The site on this orphan protein from Ferrimonas posed a mixed chemical problem: a binder had to cover hydrophobic side chains spread over several strands while accommodating the charged and polar groups among them.

Target sequence: MKRLITTMCLLLLALPCWSHRYHFGMTQMSLSADGTSLEVVHRYNANDMSQALALQADEGFEDNEARLRAYLNQHFVVLDNDDRVIAPQWVGQESDVRDLWIYQELPLTERLRAQFSQGVRVGVTLLFELEPSQVNTLTLQSHGTLQTWQLDRRQPAATVQLKRH

Starting 67-residue minibinder: MELSTAERRRRWREKFLRLFGGGDDDDFEKFRRKYHFERSDDEALRRFLRALAGRGNPDVAAALLRR

In silico complex, binder last:
């Protein structure tokens, strides 16, 4: 009886080490070199994303692009100044054992440039439904400047403004 | 002459990695120490949640409202 209680206490002290995960998500938006588009790169933990998409162990992201695109439509949301969706163009994805990389693009038409110059709302909620402590870093790189937001379940969105050069 | 999708992805990943390095915990902590994060934006939050409710994204809205 005393051995079982002592063993349980030691196991309880070790539990944080067993379940600890330190995956931070990252979404980078950057102005293209010719200034004609915003390039969007997402890097998120591949195993967590596979779980979020309910992929089986033998399934890959390439075979489930439709499900992945639907997930991004719900979890990476860009709203114009009237709170209507600006849909990014899909460029592709690739994964390794650690990370899923997702590539999208926002061509800067005259209208979109005006929207981003005034400021748009960007929500980045990938993996918040699975991990209450998930933190997603959003960045905007333009004209040699960098703006950075740390997003979580309590603050899942930011106003993103393309600054004048 | 046109860049393929694969070539664009490679270049965009390289730009990403120049900012963050290899992406391990040490590189992320260096990033957090080097750059100031923008302040919280309560208006952006309210407008974002309102727009999600109007678009019928209840699963995302429900996840965000749970504590």
């Amino acid at each position: 009886m005393k051995r079982l209680i002592t063993t349980m206490c030691l196991l309880l002290l070790a539990l944080p080490c067993w379940s600890h995960r330190y995956h931070f998500g990252m979404t980078q938006m950057s102005l293209s070199a010719d200034g004609t588009s915003l390039e969007v790169v997402h890097r998120y933990n591949a195993n967590d994303m596979s779980q979020a998409l309910a992929l089986q162990a033998d399934e890959g992201f390439e075979d489930n692009e439709a499900r992945l695109r639907a997930y991004l439509n719900q979890h990476f949301v860009v709203l114009d100044n009237d709170d209507r969706v600006i849909a990014p163009q899909w460029v592709g994805q690739e994964s390794d054992v650690r990370d899923l990389w997702i590539y999208q693009e926002l061509p800067l038409t005259e209208r979109l440039r005006a929207q981003f110059s005034q400021g748009v709302r960007v929500g980045v909620t990938l993996l918040f439904e699975l991990e209450p402590s998930q933190v997603n870093t959003l960045t905007l790189q333009s004209h040699g400047t960098l703006q950075t937001w740390q997003l979580d379940r309590r603050q899942p969105a930011a106003t993103v403004q393309l600054k004048r050069h | 002459m046109e860049l393929s999708t694969a070539e664009r992805r490679r270049r965009w990943r390289e730009k990403f990695l120049r900012l963050f390095g290899g992406g391990d915990d040490d590189d992320f902590e260096k990033f957090r120490r080097k750059y100031h994060f923008e302040r919280s934006d309560d208006e952006a939050l309210r407008r974002f949640l309102r727009a999600l409710a109007g678009r019928g994204n209840p699963d995302v809205a429900a996840a965000l409202l749970r504590r």

Every structure and outcome here came from prediction, with no assay behind it. Each step changed the best binder so far, called the reference.

## Step 1: positions 36 and 44

Consider His36Glu with Ala44Asn, which worsened predicted binding. His36 had grazed target Thr148, while Ala44 sat against target Arg121 and Ala158, where asparagine may have been too bulky. The variant could not be placed reliably, so that remained a guess.

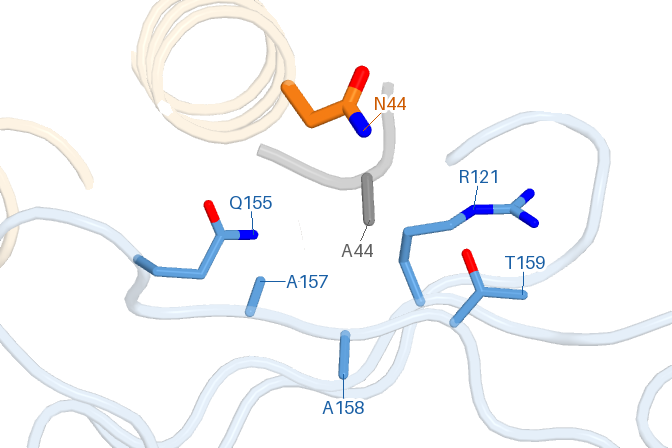
Ala44Asn overlaid on the earlier pose near target Arg121 and Ala158, with the old side chain gray, the new orange and the target blue. Each close-up shows one of several predicted models, with close polar atoms joined by dashes; the text counts only contacts that most of the models share.

## Step 2: positions 15, 24 and 55

On this prediction, Lys15Asn, Asp24Trp and Arg55Tyr made binding far weaker. Lys15 had bonded to target Ser30 and Glu39, Asp24 had brushed target Arg98, and Arg55 had rested on target Val85. Losing the Glu39 salt bridge plausibly hurt, though no dependable pose emerged.

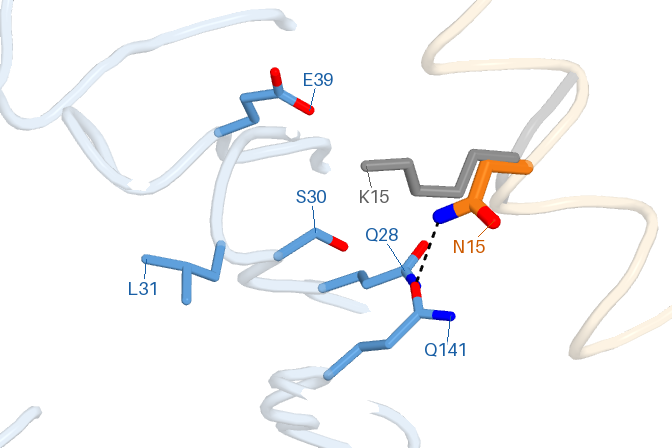
Lys15Asn near target Ser30 and Glu39.

## Step 3: positions 13, 28 and 32

Arg13Trp, Phe28Tyr and Arg32Leu appeared to impair modelled binding severely, leaving the pose uncertain. Tryptophan could not reproduce Arg13's salt bridge to target Glu94, and tyrosine added a hydroxyl where Phe28 had met the nonpolar target Phe24 and Met26. Arg32 had scarcely reached target Gln150.

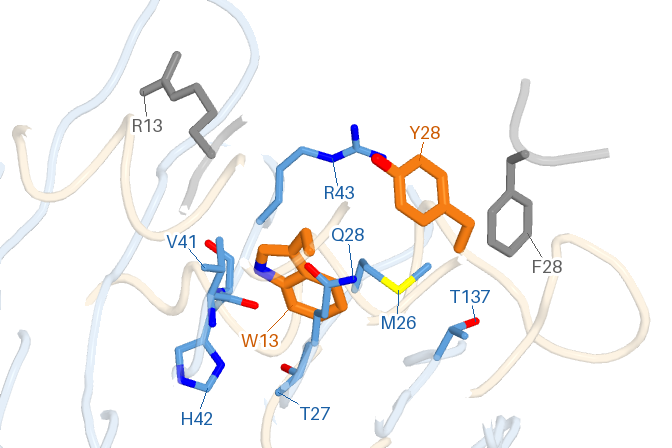
Arg13Trp and Phe28Tyr overlaid on the earlier pose, with target Met26, Val41 and Arg43.

## Step 4: positions 60 and 63

Val60Leu and Ala63Met raised predicted affinity and were carried forward. Leu60 settled against target His75, which valine had only grazed. Met63 gave up a backbone hydrogen bond to target Arg153 but lay across that residue, Phe128 and Glu129. The longer side chains probably filled unused space.

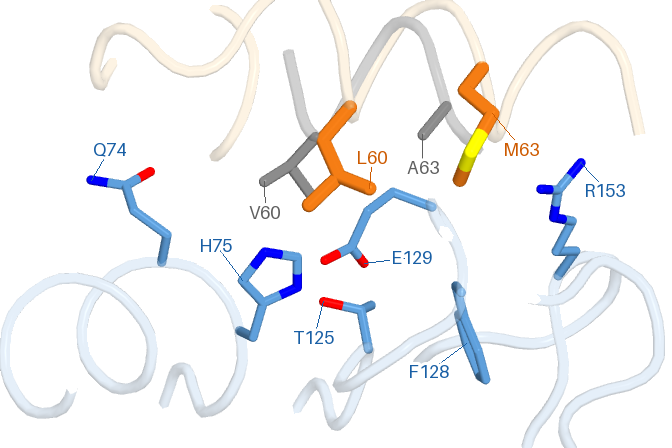
Val60Leu and Ala63Met against target His75, Phe128, Glu129 and Arg153.

## Step 5: positions 12, 40 and 47

Trp12Tyr, Ser40Pro and Arg47Lys, placed in the reference, left predicted binding about where it was and were not kept. Tyr12 covered less than tryptophan and hydrogen-bonded to target Glu105 instead of Glu39. Pro40 stayed on target Gln155, and Lys47 retained the salt bridge to target Asp83. New contacts from binder Arg8 and Lys15 may have offset the losses.

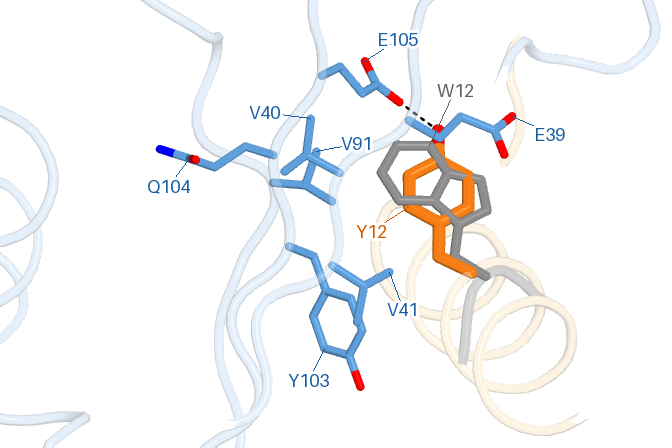
Trp12Tyr among target Glu39, Tyr103 and Glu105.

## Step 6: positions 47 and 67

Arg47Lys with Arg67Lys probably made a worse binder, by the prediction. Both kept their charge but lost hydrogen bonds to the target backbone, at Asn81 and Arg154 respectively. Arginine's branched head seemed to offer something beyond charge, although Lys47 had been tolerated in step 5's combination.

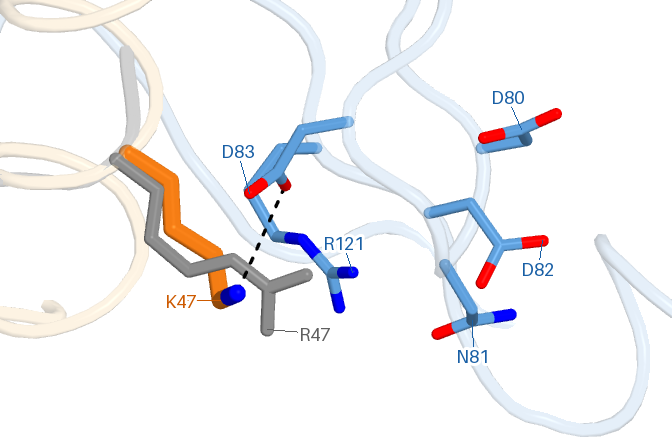
Arg47Lys beside target Asn81, Asp83 and Arg121.

## Step 7: positions 8, 28 and 31

Consider Arg8Lys, Phe28Pro and Phe31Leu, which improved predicted binding and entered the reference. Lys8 kept the salt bridge to target Glu105 and added contact with Val91. Pro28 exchanged target Met26 for Phe24 and Val135, and its backbone bonded to Gln150. Leu31 moved from target Thr137 and Thr148 to Phe24. Shedding two aromatic rings may have let the binder's second helix seat better.

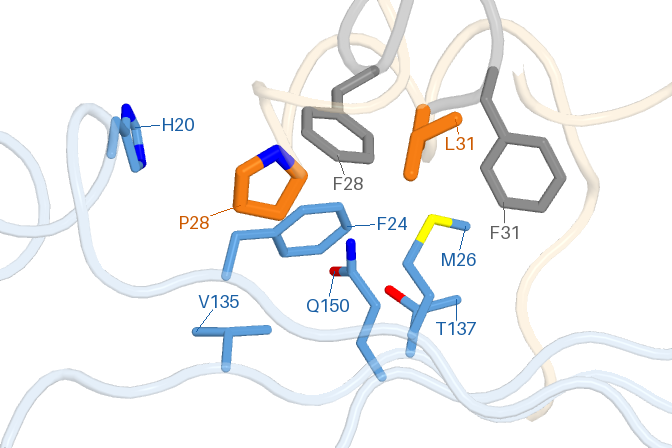
Phe28Pro and Phe31Leu near target Phe24, Val135 and Gln150, with the old binder overlaid on the new pose.

## Step 8: positions 5, 35 and 38

On this prediction, Thr5Met, Tyr35Val and Glu38Tyr weakened binding greatly. Thr5 had touched target Val91, Tyr35 had leaned on target Leu146, and Glu38 had paired backbone to backbone with target Thr148. The binder's central loop may have been disturbed, but there was no trustworthy pose to check.

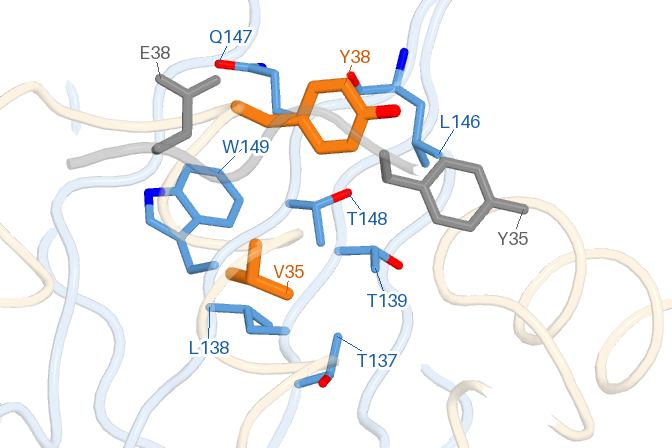
Tyr35Val and Glu38Tyr overlaid on the earlier pose near target Leu146, Thr148 and Trp149.

## Step 9: positions 20 and 35

Phe20Ala and Tyr35Gln appeared to impair computed binding. Ala20 still reached target Met26 but lost Thr139, while Gln35 traded packing against target Leu146 for a hydrogen bond to Thr148. That bond presumably could not repay the lost aromatic surface.

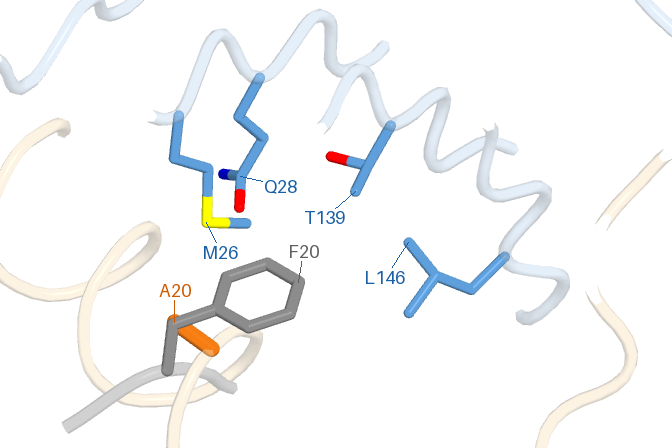
Phe20Ala near target Met26 and Thr139.

## Step 10: positions 27 and 40

Asp27Ser and Ser40Pro raised predicted affinity, and both were kept. Asp27 had lacked a stable partner, whereas Ser27 lay against target Phe24. Pro40 met target Gln155 as serine had. Removing a charge beside an aromatic ring, stiffening the loop, or both could explain the gain.

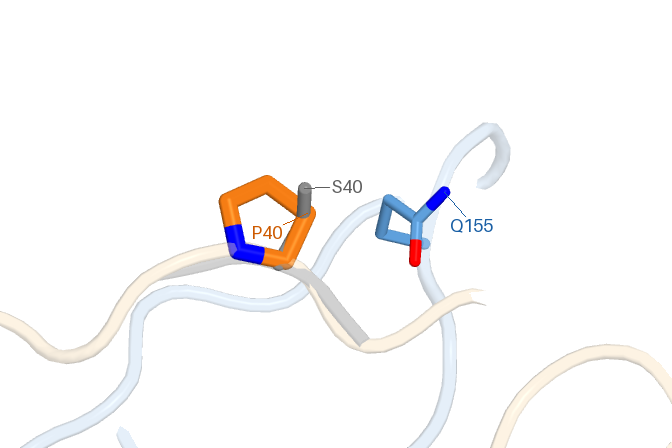
Ser40Pro beside target Gln155.

## Step 11: positions 16, 19 and 39

Phe16Met, Leu19Asn and Arg39Glu, placed in the reference, shifted predicted binding unfavorably. Met16 kept phenylalanine's neighbors, Asn19 added hydrogen bonds to target Gln28 and Gln141, and position 39 remained unengaged. An amide beside target Leu146 may have been costly to desolvate, and binder Asp26 also lost its salt bridge to target Arg43.

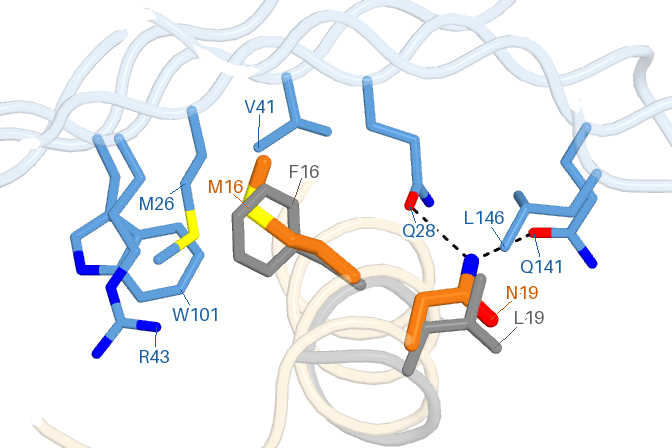
Phe16Met and Leu19Asn near target Gln28, Trp101, Gln141 and Leu146.

## Step 12: positions 16 and 36

Phe16Met with His36Glu was predicted to be roughly neutral and was not adopted. Met16 again occupied the patch around target Met26, Val41 and Trp101, and Glu36 preserved the backbone bond to target Thr148. This suggested that the other changes in steps 1 and 11 had caused those losses.

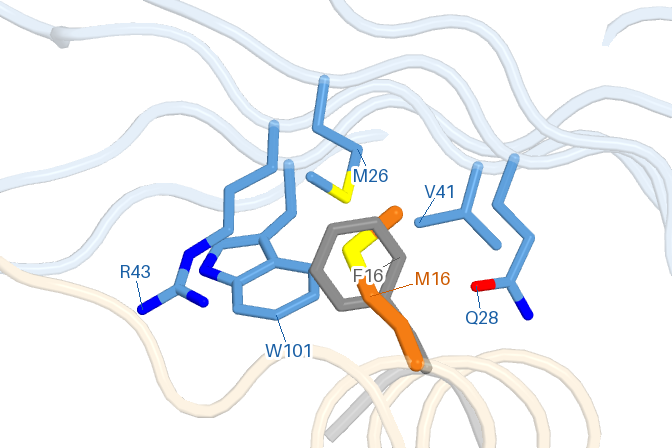
Phe16Met among target Met26, Val41 and Trp101.

## Step 13: positions 31 and 51

Consider Leu31Lys with Ala51Ile, which sharply worsened predicted binding. Position 31 moved from target Thr137 to Phe24, while binder Ser27 lost contact with that ring. Ile51 extended beyond target Leu79 to Asp83. A charge on a nonpolar patch and a hydrocarbon beside a carboxylate were both plausible penalties.

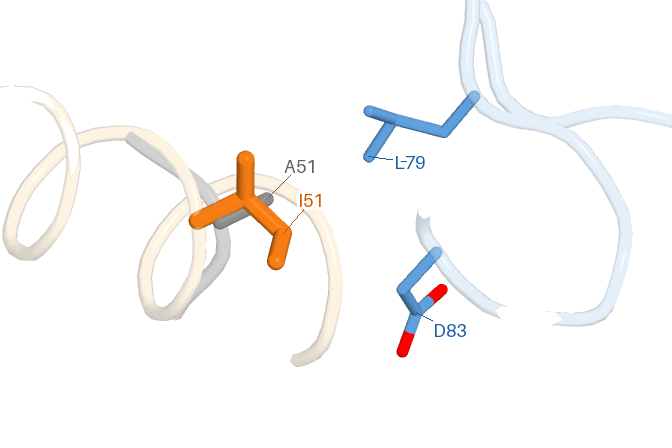
Ala51Ile beside target Leu79 and Asp83.

## Step 14: positions 28, 60 and 63

On this prediction, Pro28His, Leu60Asn and Met63Glu made binding much weaker. His28 lost target Val135 and the bond to Gln150. Asn60 left target His75 and Thr125 to bond with the Gln74 backbone, and Glu63 replaced methionine's packing with a salt bridge to target Arg153. The polar contacts seemed poor substitutes for hydrophobic cover.

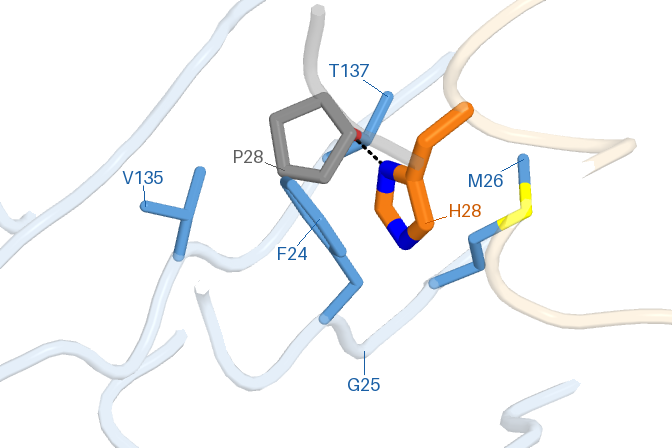
Pro28His near target Phe24, Gly25 and Val135, with the old binder overlaid on the new pose.

## Step 15: positions 19, 38 and 52

Leu19Phe, Glu38Asn and Leu52Ala appeared to impair modelled binding. Phe19 met target Gln141 instead of Leu146, Asn38 kept its backbone pairing with target Thr148 and added a hydrogen bond, and Ala52 lost a faint contact with target Gln74. The contacts offered no clear explanation.

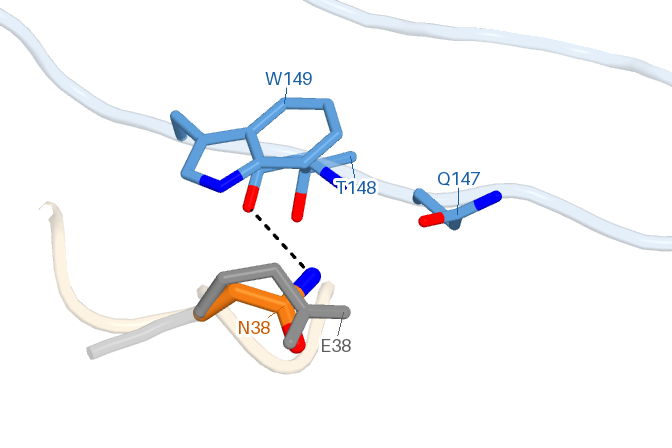
Glu38Asn beside target Thr148 and Trp149.

## Step 16: positions 20 and 27

Phe20Tyr and Ser27Val lowered predicted affinity. Tyr20 still covered target Met26 and Thr139 but lost its backbone bond to Arg43, while Val27 stayed on target Phe24. Binder His36 also lost its bond to target Thr148, so the added bulk may have displaced the loops.

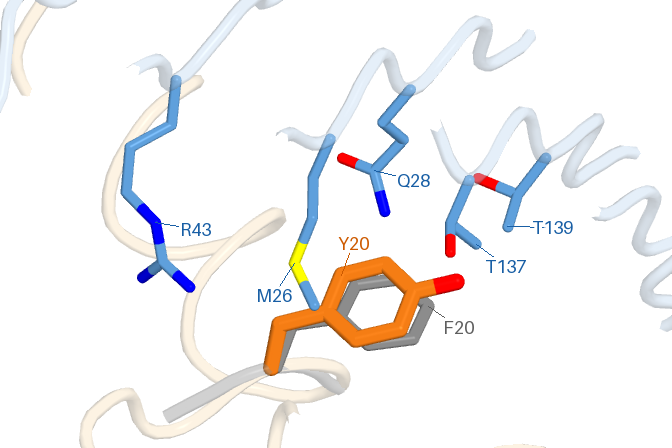
Phe20Tyr near target Met26, Arg43 and Thr139.

## Step 17: positions 42 and 57

Asp42Glu and Asn57Leu, placed in the reference, left predicted binding essentially unchanged and were set aside. Glu42 lost a marginal contact with target Gln155. Leu57 stayed against target Gln74 without asparagine's hydrogen bond, which seemed dispensable.

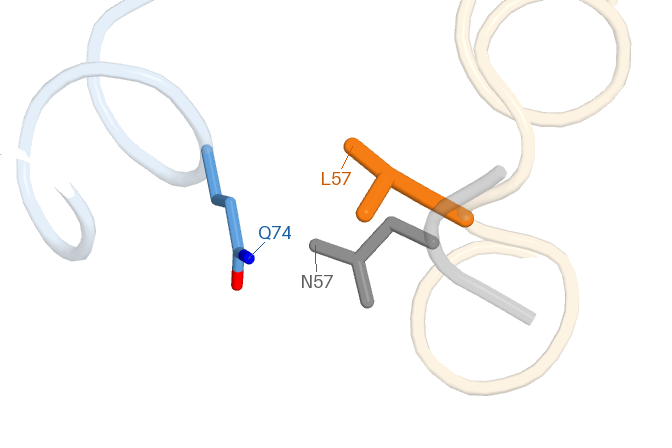
Asn57Leu beside target Gln74.

## Step 18: positions 17 and 37

Leu17Asn with Phe37Tyr probably gave a poorer binder, as modelled. Asn17 nearly lost leucine's contact with target Trp101. Tyr37 remained along target Thr148, Trp149 and Gln150 but left Thr137. Both changes added polarity at a packing contact, and either could have been responsible.

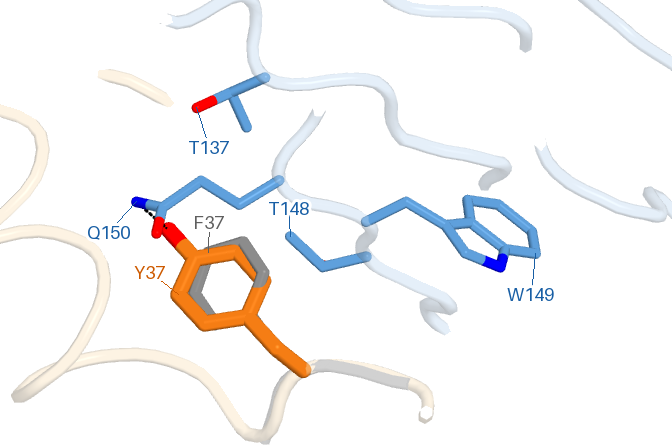
Phe37Tyr near target Thr137, Thr148, Trp149 and Gln150.

## What the target wanted

The best design was the reference from step 10, predicted to bind far better than the start. It carried Arg8Lys, Asp27Ser, Phe28Pro, Phe31Leu, Ser40Pro, Val60Leu and Ala63Met.

Final sequence: MELSTAEKRRRWREKFLRLFGGGDDDSPEKLRRKYHFERPDDEALRRFLRALAGRGNPDLAAMLLRR

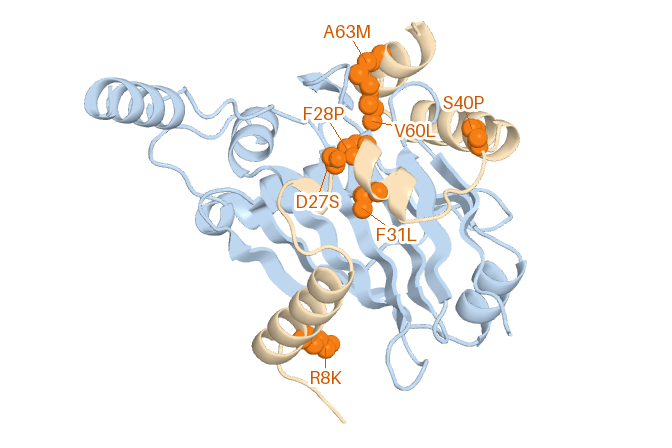
The final complex, with the target pale blue, the binder pale orange and the changed side chains as orange spheres.

The predictions favored a first helix that set positive side chains at 8, 13 and 15 against target Glu105, Glu94 and Glu39. Beside them, binder Trp12, Phe16, Leu17, Leu19 and Phe20 covered the strands, with tyrosine at 12 and methionine at 16 tolerated in combination.

Further along the binder, they favored compact, uncharged residues at 27, 28 and 31, aromatics at 35 and 37, and backbone pairing from 38 to target Thr148. The last helices did best with alanine at 44 and 51 and long hydrophobic side chains at 60 and 63, followed by arginine at 67. Binder Phe48 made broad contact but was never tested.

Since changes always came in groups, these preferences remained inferences. The recurring feature to avoid was added polarity at hydrophobic contacts, which tended to accompany weaker predicted binding even when a new hydrogen bond or salt bridge formed.